A tryptophan sits among the helices of this site, with a phenylalanine, a methionine and several tyrosines nearby and charged side chains around them. The target is a HEPN domain-containing protein from a Micrarchaeota archaeon, and the sequence shown may be just one domain of it.

Target sequence: MKDELEKCFRGSKETPPRLIMKKPNLVLAEEHLEKAETNLLAMEKMFESKFFDWTIVTAYYSMYHAVLAALWVIGLDARSHECAISAFERFYTKKGKVGSEYFEYLKRAKALGERYLESLEKVRMLRVQASYGIGEIKSADALFARTNAKDFVMAVKKIVYEAKGLGYYQI

The starting design is a 76-residue minibinder that meets the target with two helices.

Starting sequence: DEEDEEDEDLEEIEEAFYKALKKVIKLASKLDNFDEDENSEEAIELRAELRKELRKIMILFYKDIMEDDEEEEEEQ

Folding the sequences together gives this model.
Amino acid sequence: MKDELEKCFRGSKETPPRLIMKKPNLVLAEEHLEKAETNLLAMEKMFESKFFDWTIVTAYYSMYHAVLAALWVIGLDARSHECAISAFERFYTKKGKVGSEYFEYLKRAKALGERYLESLEKVRMLRVQASYGIGEIKSADALFARTNAKDFVMAVKKIVYEAKGLGYYQI
Amino acid sequence: DEEDEEDEDLEEIEEAFYKALKKVIKLASKLDNFDEDENSEEAIELRAELRKELRKIMILFYKDIMEDDEEEEEEQ
Repeated sequence: MKDELEKCFRGSKETPPRLIMKKPNLVLAEEHLEKAETNLLAMEKMFESKFFDWTIVTAYYSMYHAVLAALWVIGLDARSHECAISAFERFYTKKGKVGSEYFEYLKRAKALGERYLESLEKVRMLRVQASYGIGEIKSADALFARTNAKDFVMAVKKIVYEAKGLGYYQI
Repeated sequence: DEEDEEDEDLEEIEEAFYKALKKVIKLASKLDNFDEDENSEEAIELRAELRKELRKIMILFYKDIMEDDEEEEEEQ
């Protein structure tokens, strides 16, 4: 059985590789952190307004962009969500740079967001039931995602800032 | 030939997502000045605009996640 990361690097006849080795790129890492922060701002507003489904989605995207930022620090260009998460686990979580609890937060937030997608698809299939509620995301789930997304993005920001300091001095 | 149309389409989707996300932040901030049950014309319009942008965000999230779920199978 091939390793999941190997599939990401290899690609297929119709699909290009979903994980590409490139040079470290701190400019792109910082751009992804900006997207992570924008998602955190939206997440806070959606949580305050009790849009818990959107709280989960924006929490996930904030963490996802933090993952992409961390990967650009080591020169990995991830083109899919699964490949990004797998690469982050291999190179950051298992290497001890970020605690394993942050990996669980990322996977949990993604799973909660995917639950909401199933609810949206049901609404589309029903079509006509316009006032149909989307998902039964509880406030506790949203609070969990909110708290963990904030902590995760902060942890990755430290990694990126440390890399900036090292990059300027080591050449 | 030359350019990868998939990459251009993804950039347009991401741009639309962040445009909507920024609008949501602004609309929600304006609604902080209104009670949840307020029925003023301005509050009603702001809630309608917010709902429209939230719907865009969810549609774009769905497209992004569903495209990621496609994996190629290798023949056995």

All structures and binding effects here are model predictions, and experiments might show something different. Each trial mutates the running best and is compared with it. Mutated positions always belong to the binder.

## Trial 1: D64→R/E72→Y

Binder D64, on helix 2, hydrogen-bonds to and lies against target Y61 and H81, while E72 grazes target T15. The variant ranks far worse. It has no reliable pose, so its contacts are unknown. A long, positive arginine may fit poorly where a short carboxylate accepts hydrogen bonds, though the tyrosine could also contribute.

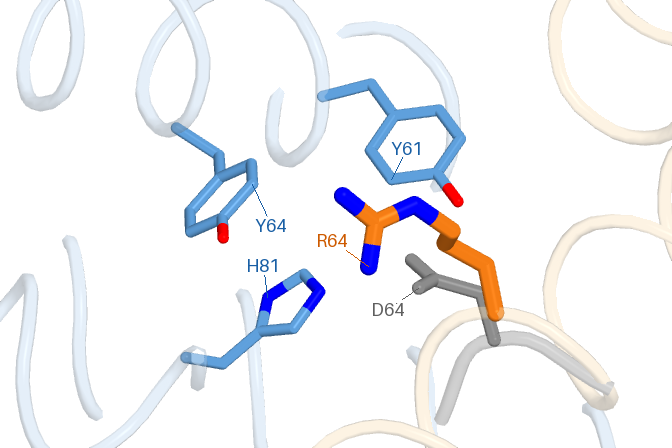
D64→R beside target Y61, Y64 and H81, with the old side chain in gray, the new one in orange and target residues in blue. Each close-up shows one of several predicted models, with close polar atoms joined by dashes; the text follows the consensus of the predictions, so the two can differ.

## Trial 2: L54→E/I65→M

On helix 2, binder L54 rests on target M46, F51 and W54, and I65 on target Y60, H81 and E114. Computed binding goes down sharply, and the model cannot place the binder with confidence. Burying a charge in the hydrophobic patch is a plausible cause, but its effect cannot be separated from the methionine's.

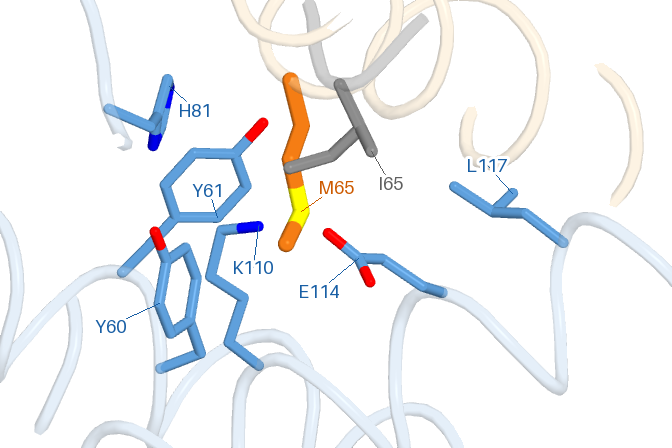
I65→M among target Y60, Y61, H81, K110, E114 and L117.

## Trial 3: L50→F/D64→E/E74→Y

Binder L50 leans on target F51, D64 bonds to target Y61 and H81, and E74 lies in a loop with no lasting contact. This combination is predicted to bind much worse. No dependable pose emerges. Both interface positions grow larger, so crowding is one possibility.

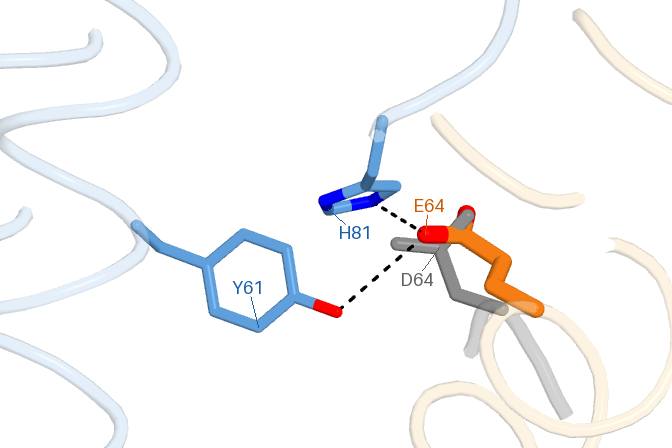
D64→E next to target Y61 and H81.

## Trial 4: K22→Q/L54→M/E71→M

Binder K22 and E71 only brush target T38 and R18, respectively, whereas L54 sits in the patch around target W54. The variant underperforms in silico. M54 keeps target F51 and W54 but misses M46, binder L50 leaves F51, and the other two new residues make no stable contact. Looser hydrophobic packing may be responsible, though methionine is not tested alone.

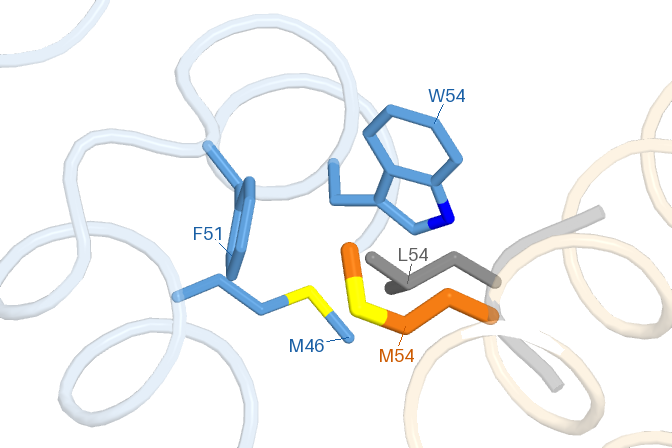
L54→M against target M46, F51 and W54.

## Trial 5: E3→G/A28→F

Binder E3 is in a loop clear of the interface, and A28, on helix 1, touches target K45. Computed binding goes up, and this becomes the running best, with both mutations carried forward. F28 spreads across target K45, M46, S49 and F51, while G3 engages nothing. The ring probably covers surface that alanine cannot reach, offsetting the lost contacts of binder V24 with target M46 and binder S29 with target K45.

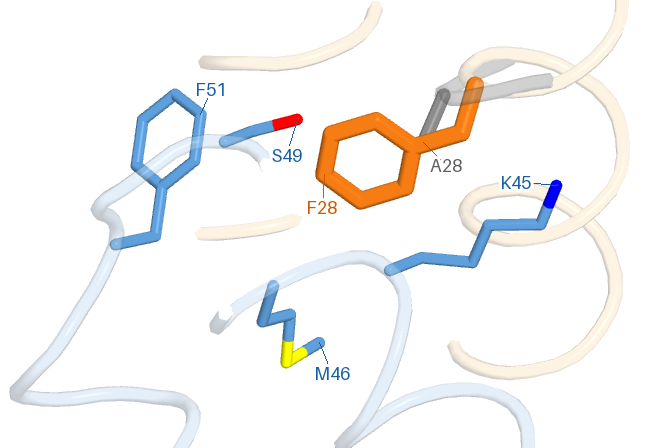
A28→F with target K45, M46, S49 and F51.

## Trial 6: F17→V/E72→R

Binder F17, on helix 1, lies against target Y61, and E72 now rests on target E82. The pair is predicted to impair binding. Neither replacement holds a contact, and binder Y18 loses its hydrogen bonds to target N39 and H65. Valine seems too short to replace the ring, although the charge reversal may also matter.

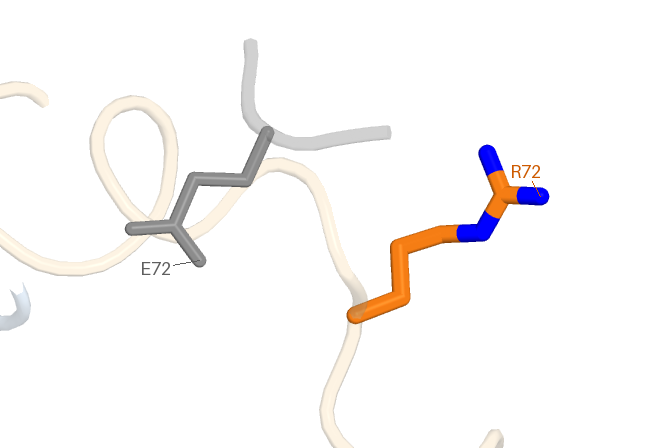
E72→R, with the old binder laid onto the new pose and no target residue near enough to draw.

## Trial 7: F61→M/D64→E/D69→N

Binder F61 nestles among target V57, Y60, Y61, G113 and L117. D64 bonds to target Y61 and H81, and D69 forms a salt bridge with target K110 near the like-charged E114. The result ranks worse. M61 no longer reaches target Y60 or G113, E64 preserves the aspartate's hydrogen bonds, and N69 trades the salt bridge for a hydrogen bond to target E114. The missing ring and the missing charge are both candidate causes.

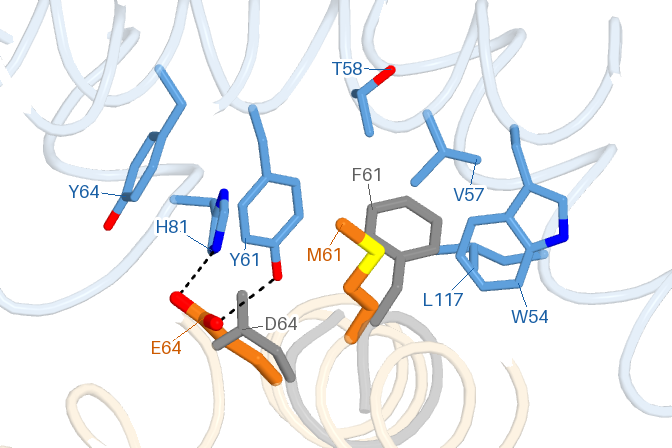
F61→M/D64→E amid target W54, V57, Y61, H81 and L117.

## Trial 8: E14→N/Y18→Q

On helix 1, binder E14 pairs with the charge of target K35, while Y18 lies on target K35 and H65 and hydrogen-bonds to N39 and H65. Computed binding is essentially unchanged, so the running best stays. N14 drops the salt bridge, and Q18 retains target K35 and N39 but not H65. Binder F17 gains target V57. This polar edge appears tolerant, perhaps because water readily replaces such bonds.

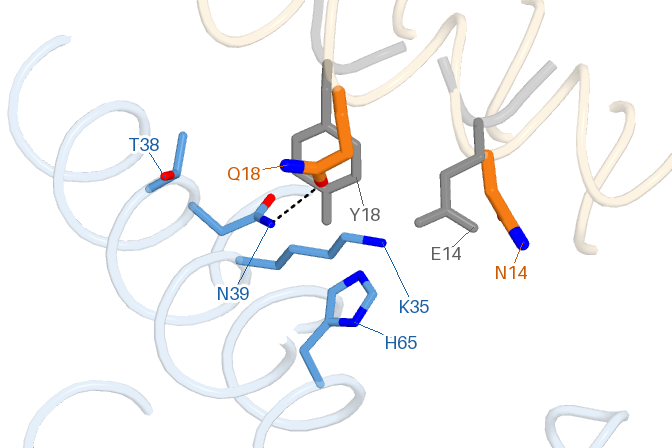
E14→N/Y18→Q near target K35, T38, N39 and H65.

## Trial 9: Y18→F/M58→Y/E75→R

The hydroxyl-bearing binder Y18 bonds to target N39 and H65. M58, on helix 2, fits among target D53, W54, V57, Y116 and L117, and E75 has no regular partner. The variant is predicted to bind worse. F18 packs without hydrogen bonds, and R75 just reaches target E14. Y58 keeps target W54 and L117 and adds L120, but gives up D53, V57 and Y116. A rigid ring may follow this surface less well than flexible methionine.

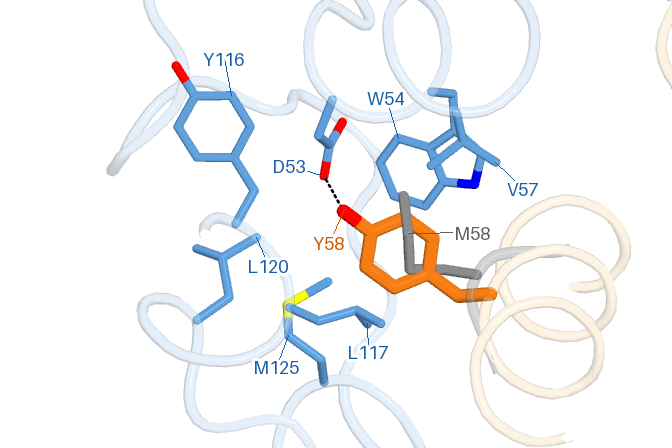
M58→Y with target D53, W54, V57, Y116, L117 and L120.

## Trial 10: F17→D/L60→W

Binder F17 packs against target Y61, which L60 on helix 2 only skims. Computed binding goes down. Neither D17 nor W60 settles on the target, and binder L50 slips off target F51. As with valine, a small residue at 17 forfeits the aromatic contact, a likely cost that the tryptophan does not make up.

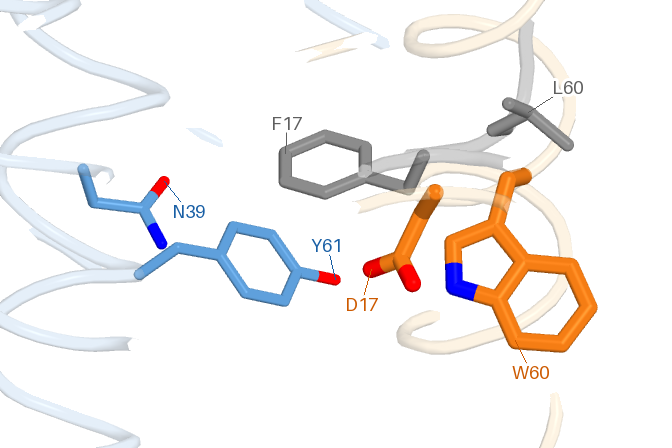
F17→D/L60→W near target N39 and Y61.

## Trial 11: M58→Y/Y62→I/I65→Q

Along helix 2, binder M58 spans target W54 through to L117, Y62 lies on target L117, and I65 touches target Y60, H81 and E114. The variant underperforms in silico by a wide margin. Y58 holds only target W54, I62 loses touch, and Q65 hydrogen-bonds to target R127 instead. Binder F61 also leaves target L117. Together the mutations seem to dismantle the helix's hydrophobic face.

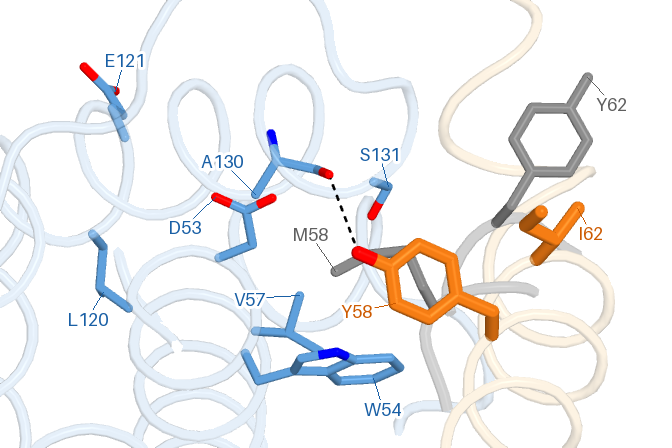
M58→Y/Y62→I with target D53, W54, V57, L120 and E121.

## Trial 12: F17→W/L54→M/D64→S

Binder F17 touches target Y61, L54 touches target F51 and W54, and D64 bonds to target Y61 and H81. The variant ranks about level and is not kept. W17 covers target V57 and Y61 and hydrogen-bonds to N39, while binder E14 and Y18 lose their polar bonds. M54 reaches target M46 this time, and S64 keeps the bond to target Y61. Gains and losses may cancel, but methionine at 54 and serine at 64 look tolerable in this company.

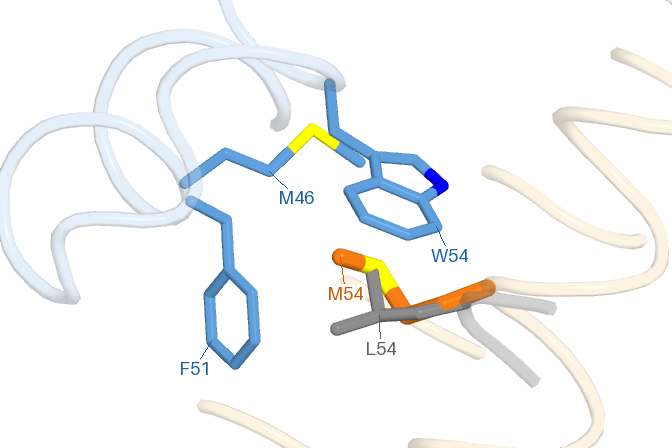
L54→M beside target M46, F51 and W54.

## Trial 13: F28→W/E71→V

Binder F28 covers target K45, M46, S49 and F51, and E71 now makes a salt bridge with target R18. Predicted binding hardly moves, and the running best stands. W28 covers the same residues and adds a hydrogen bond to target S49, while the salt bridge and binder L50's contact with target F51 disappear. Either aromatic ring appears to suit position 28.

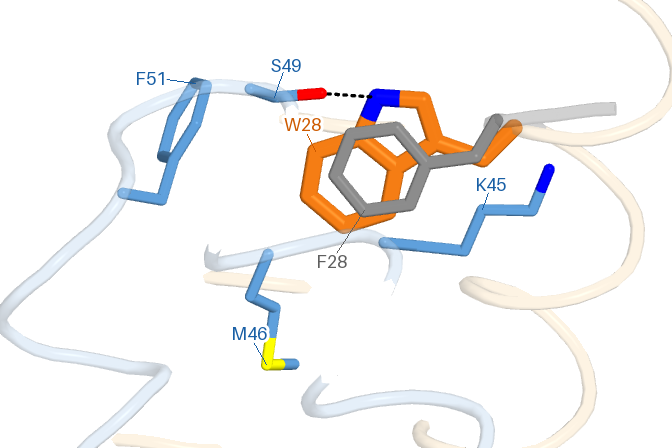
F28→W over target K45, M46, S49 and F51.

## Trial 14: D7→I/L10→Y/D68→E

Binder D7 and L10, early in helix 1, have no consistent target contact. D68, on helix 2, rests on target S80 and H81 and bonds to the H81 backbone. The trio is predicted to improve binding, and all three enter the running best. I7 touches nothing, Y10 grazes target Y64, and E68 only brushes target S80 and H81. These contacts do not explain the gain. A small shift in pose might, since binder R55 now engages target R127 and binder I59 meets target L126.

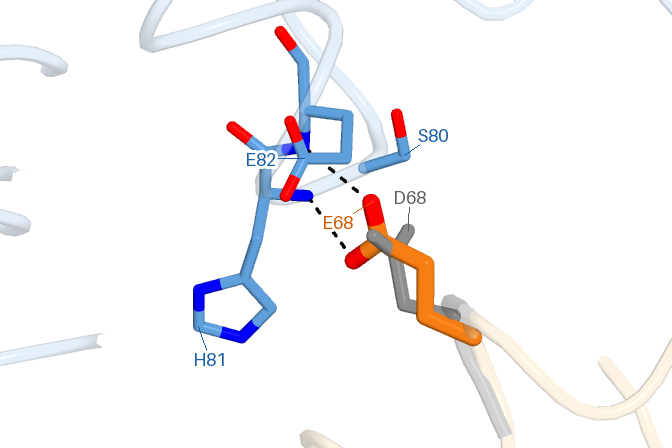
D68→E near target S80, H81 and E82.

## Trial 15: Y10→S/I65→P/E74→L

Binder Y10 lightly touches target Y64, I65 sits against target Y60, H81 and E114, and E74 is free of the target. The variant ranks far worse, with no trustworthy pose. Proline lacks the backbone NH that a helix needs, so it may distort helix 2 at the interface.

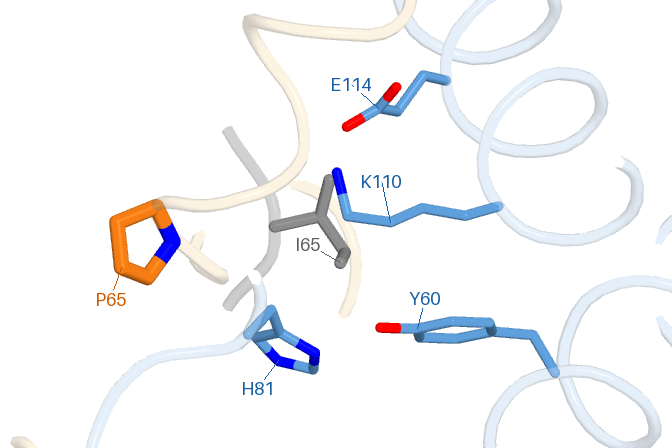
I65→P, laid onto the earlier design's pose, with target Y60, H81, K110 and E114.

## Trial 16: E74→L/E75→A

Neither of these glutamates in the binder's tail holds on to the target. Computed binding stays about the same, and the mutations are dropped. L74 remains free, and A75 skims target E14 and T15. The tail seems to matter little, which also makes L74 an unlikely cause of the previous result.

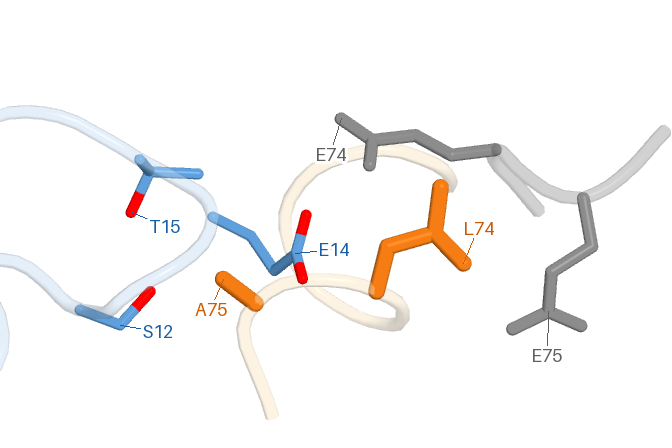
E74→L/E75→A near target S12, E14 and T15, with the old binder laid onto the new pose.

## Trial 17: Y18→Q/S29→I/D64→Q

Binder Y18 bonds to target N39 and H65, S29 grazes target K45, and D64 bonds to target Y61 and H81. This set is predicted to bind worse, leaving the running best in place. Q18 keeps only its packing on target K35, while I29 and Q64 make much the same contacts as their predecessors. Binder R55 loses target R127, and binder Y62 loses target L126. Since Q18 is tolerated in trial 8, the cost may come from these wider losses or the missing charge at 64.

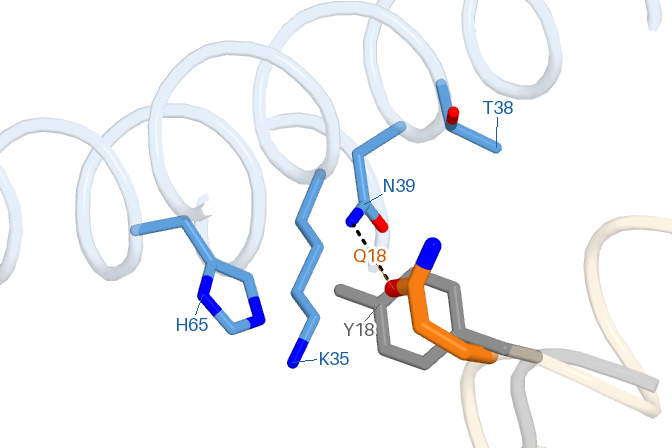
Y18→Q beside target K35, T38, N39 and H65.

## What the target wants

The overall best is the design from trial 14, carrying E3→G/D7→I/L10→Y/A28→F/D68→E. It ranks far better than the start, with a confidently predicted interface.

Final sequence: DEGDEEIEDYEEIEEAFYKALKKVIKLFSKLDNFDEDENSEEAIELRAELRKELRKIMILFYKDIMEEDEEEEEEQ

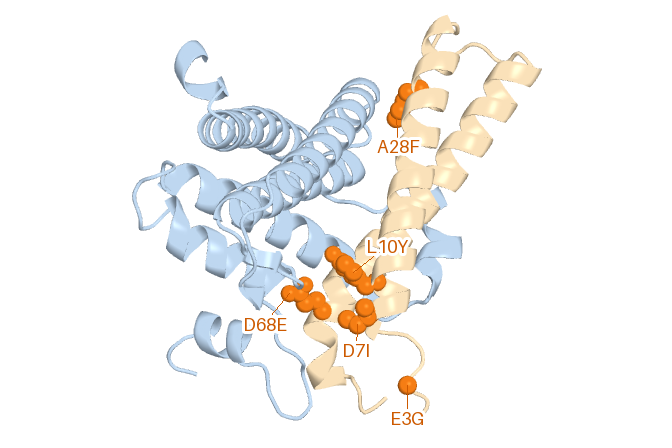
The final complex, with the target in pale blue, the binder in pale orange and side chains that differ from the start as orange spheres.

The predictions favor a continuous hydrophobic face on binder helix 2. L54, I57 and M58 surround target W54, F61 and Y62 meet target L117, and I65 sits by target Y60 and H81. R55 and I59 extend this face toward target R127 and L126. On helix 1, the predictions favor aromatic rings at 17, against target V57 and Y61, and at 28, across target K45, M46, S49 and F51. Binder L21 and I25 pack between them on target A42.

At binder position 64, a short hydrogen-bonding side chain looks safest for target Y61 and H81. Longer ones appear only in variants that rank worse, though always alongside other mutations. Binder positions 14 and 18 and the tail seem more forgiving.

With the same caution about combined mutations, the predictions argue against small residues at 17, a charge at 54, tyrosine at 58, giving up the rings at 61 and 62, and replacing the isoleucine at 65, particularly with proline.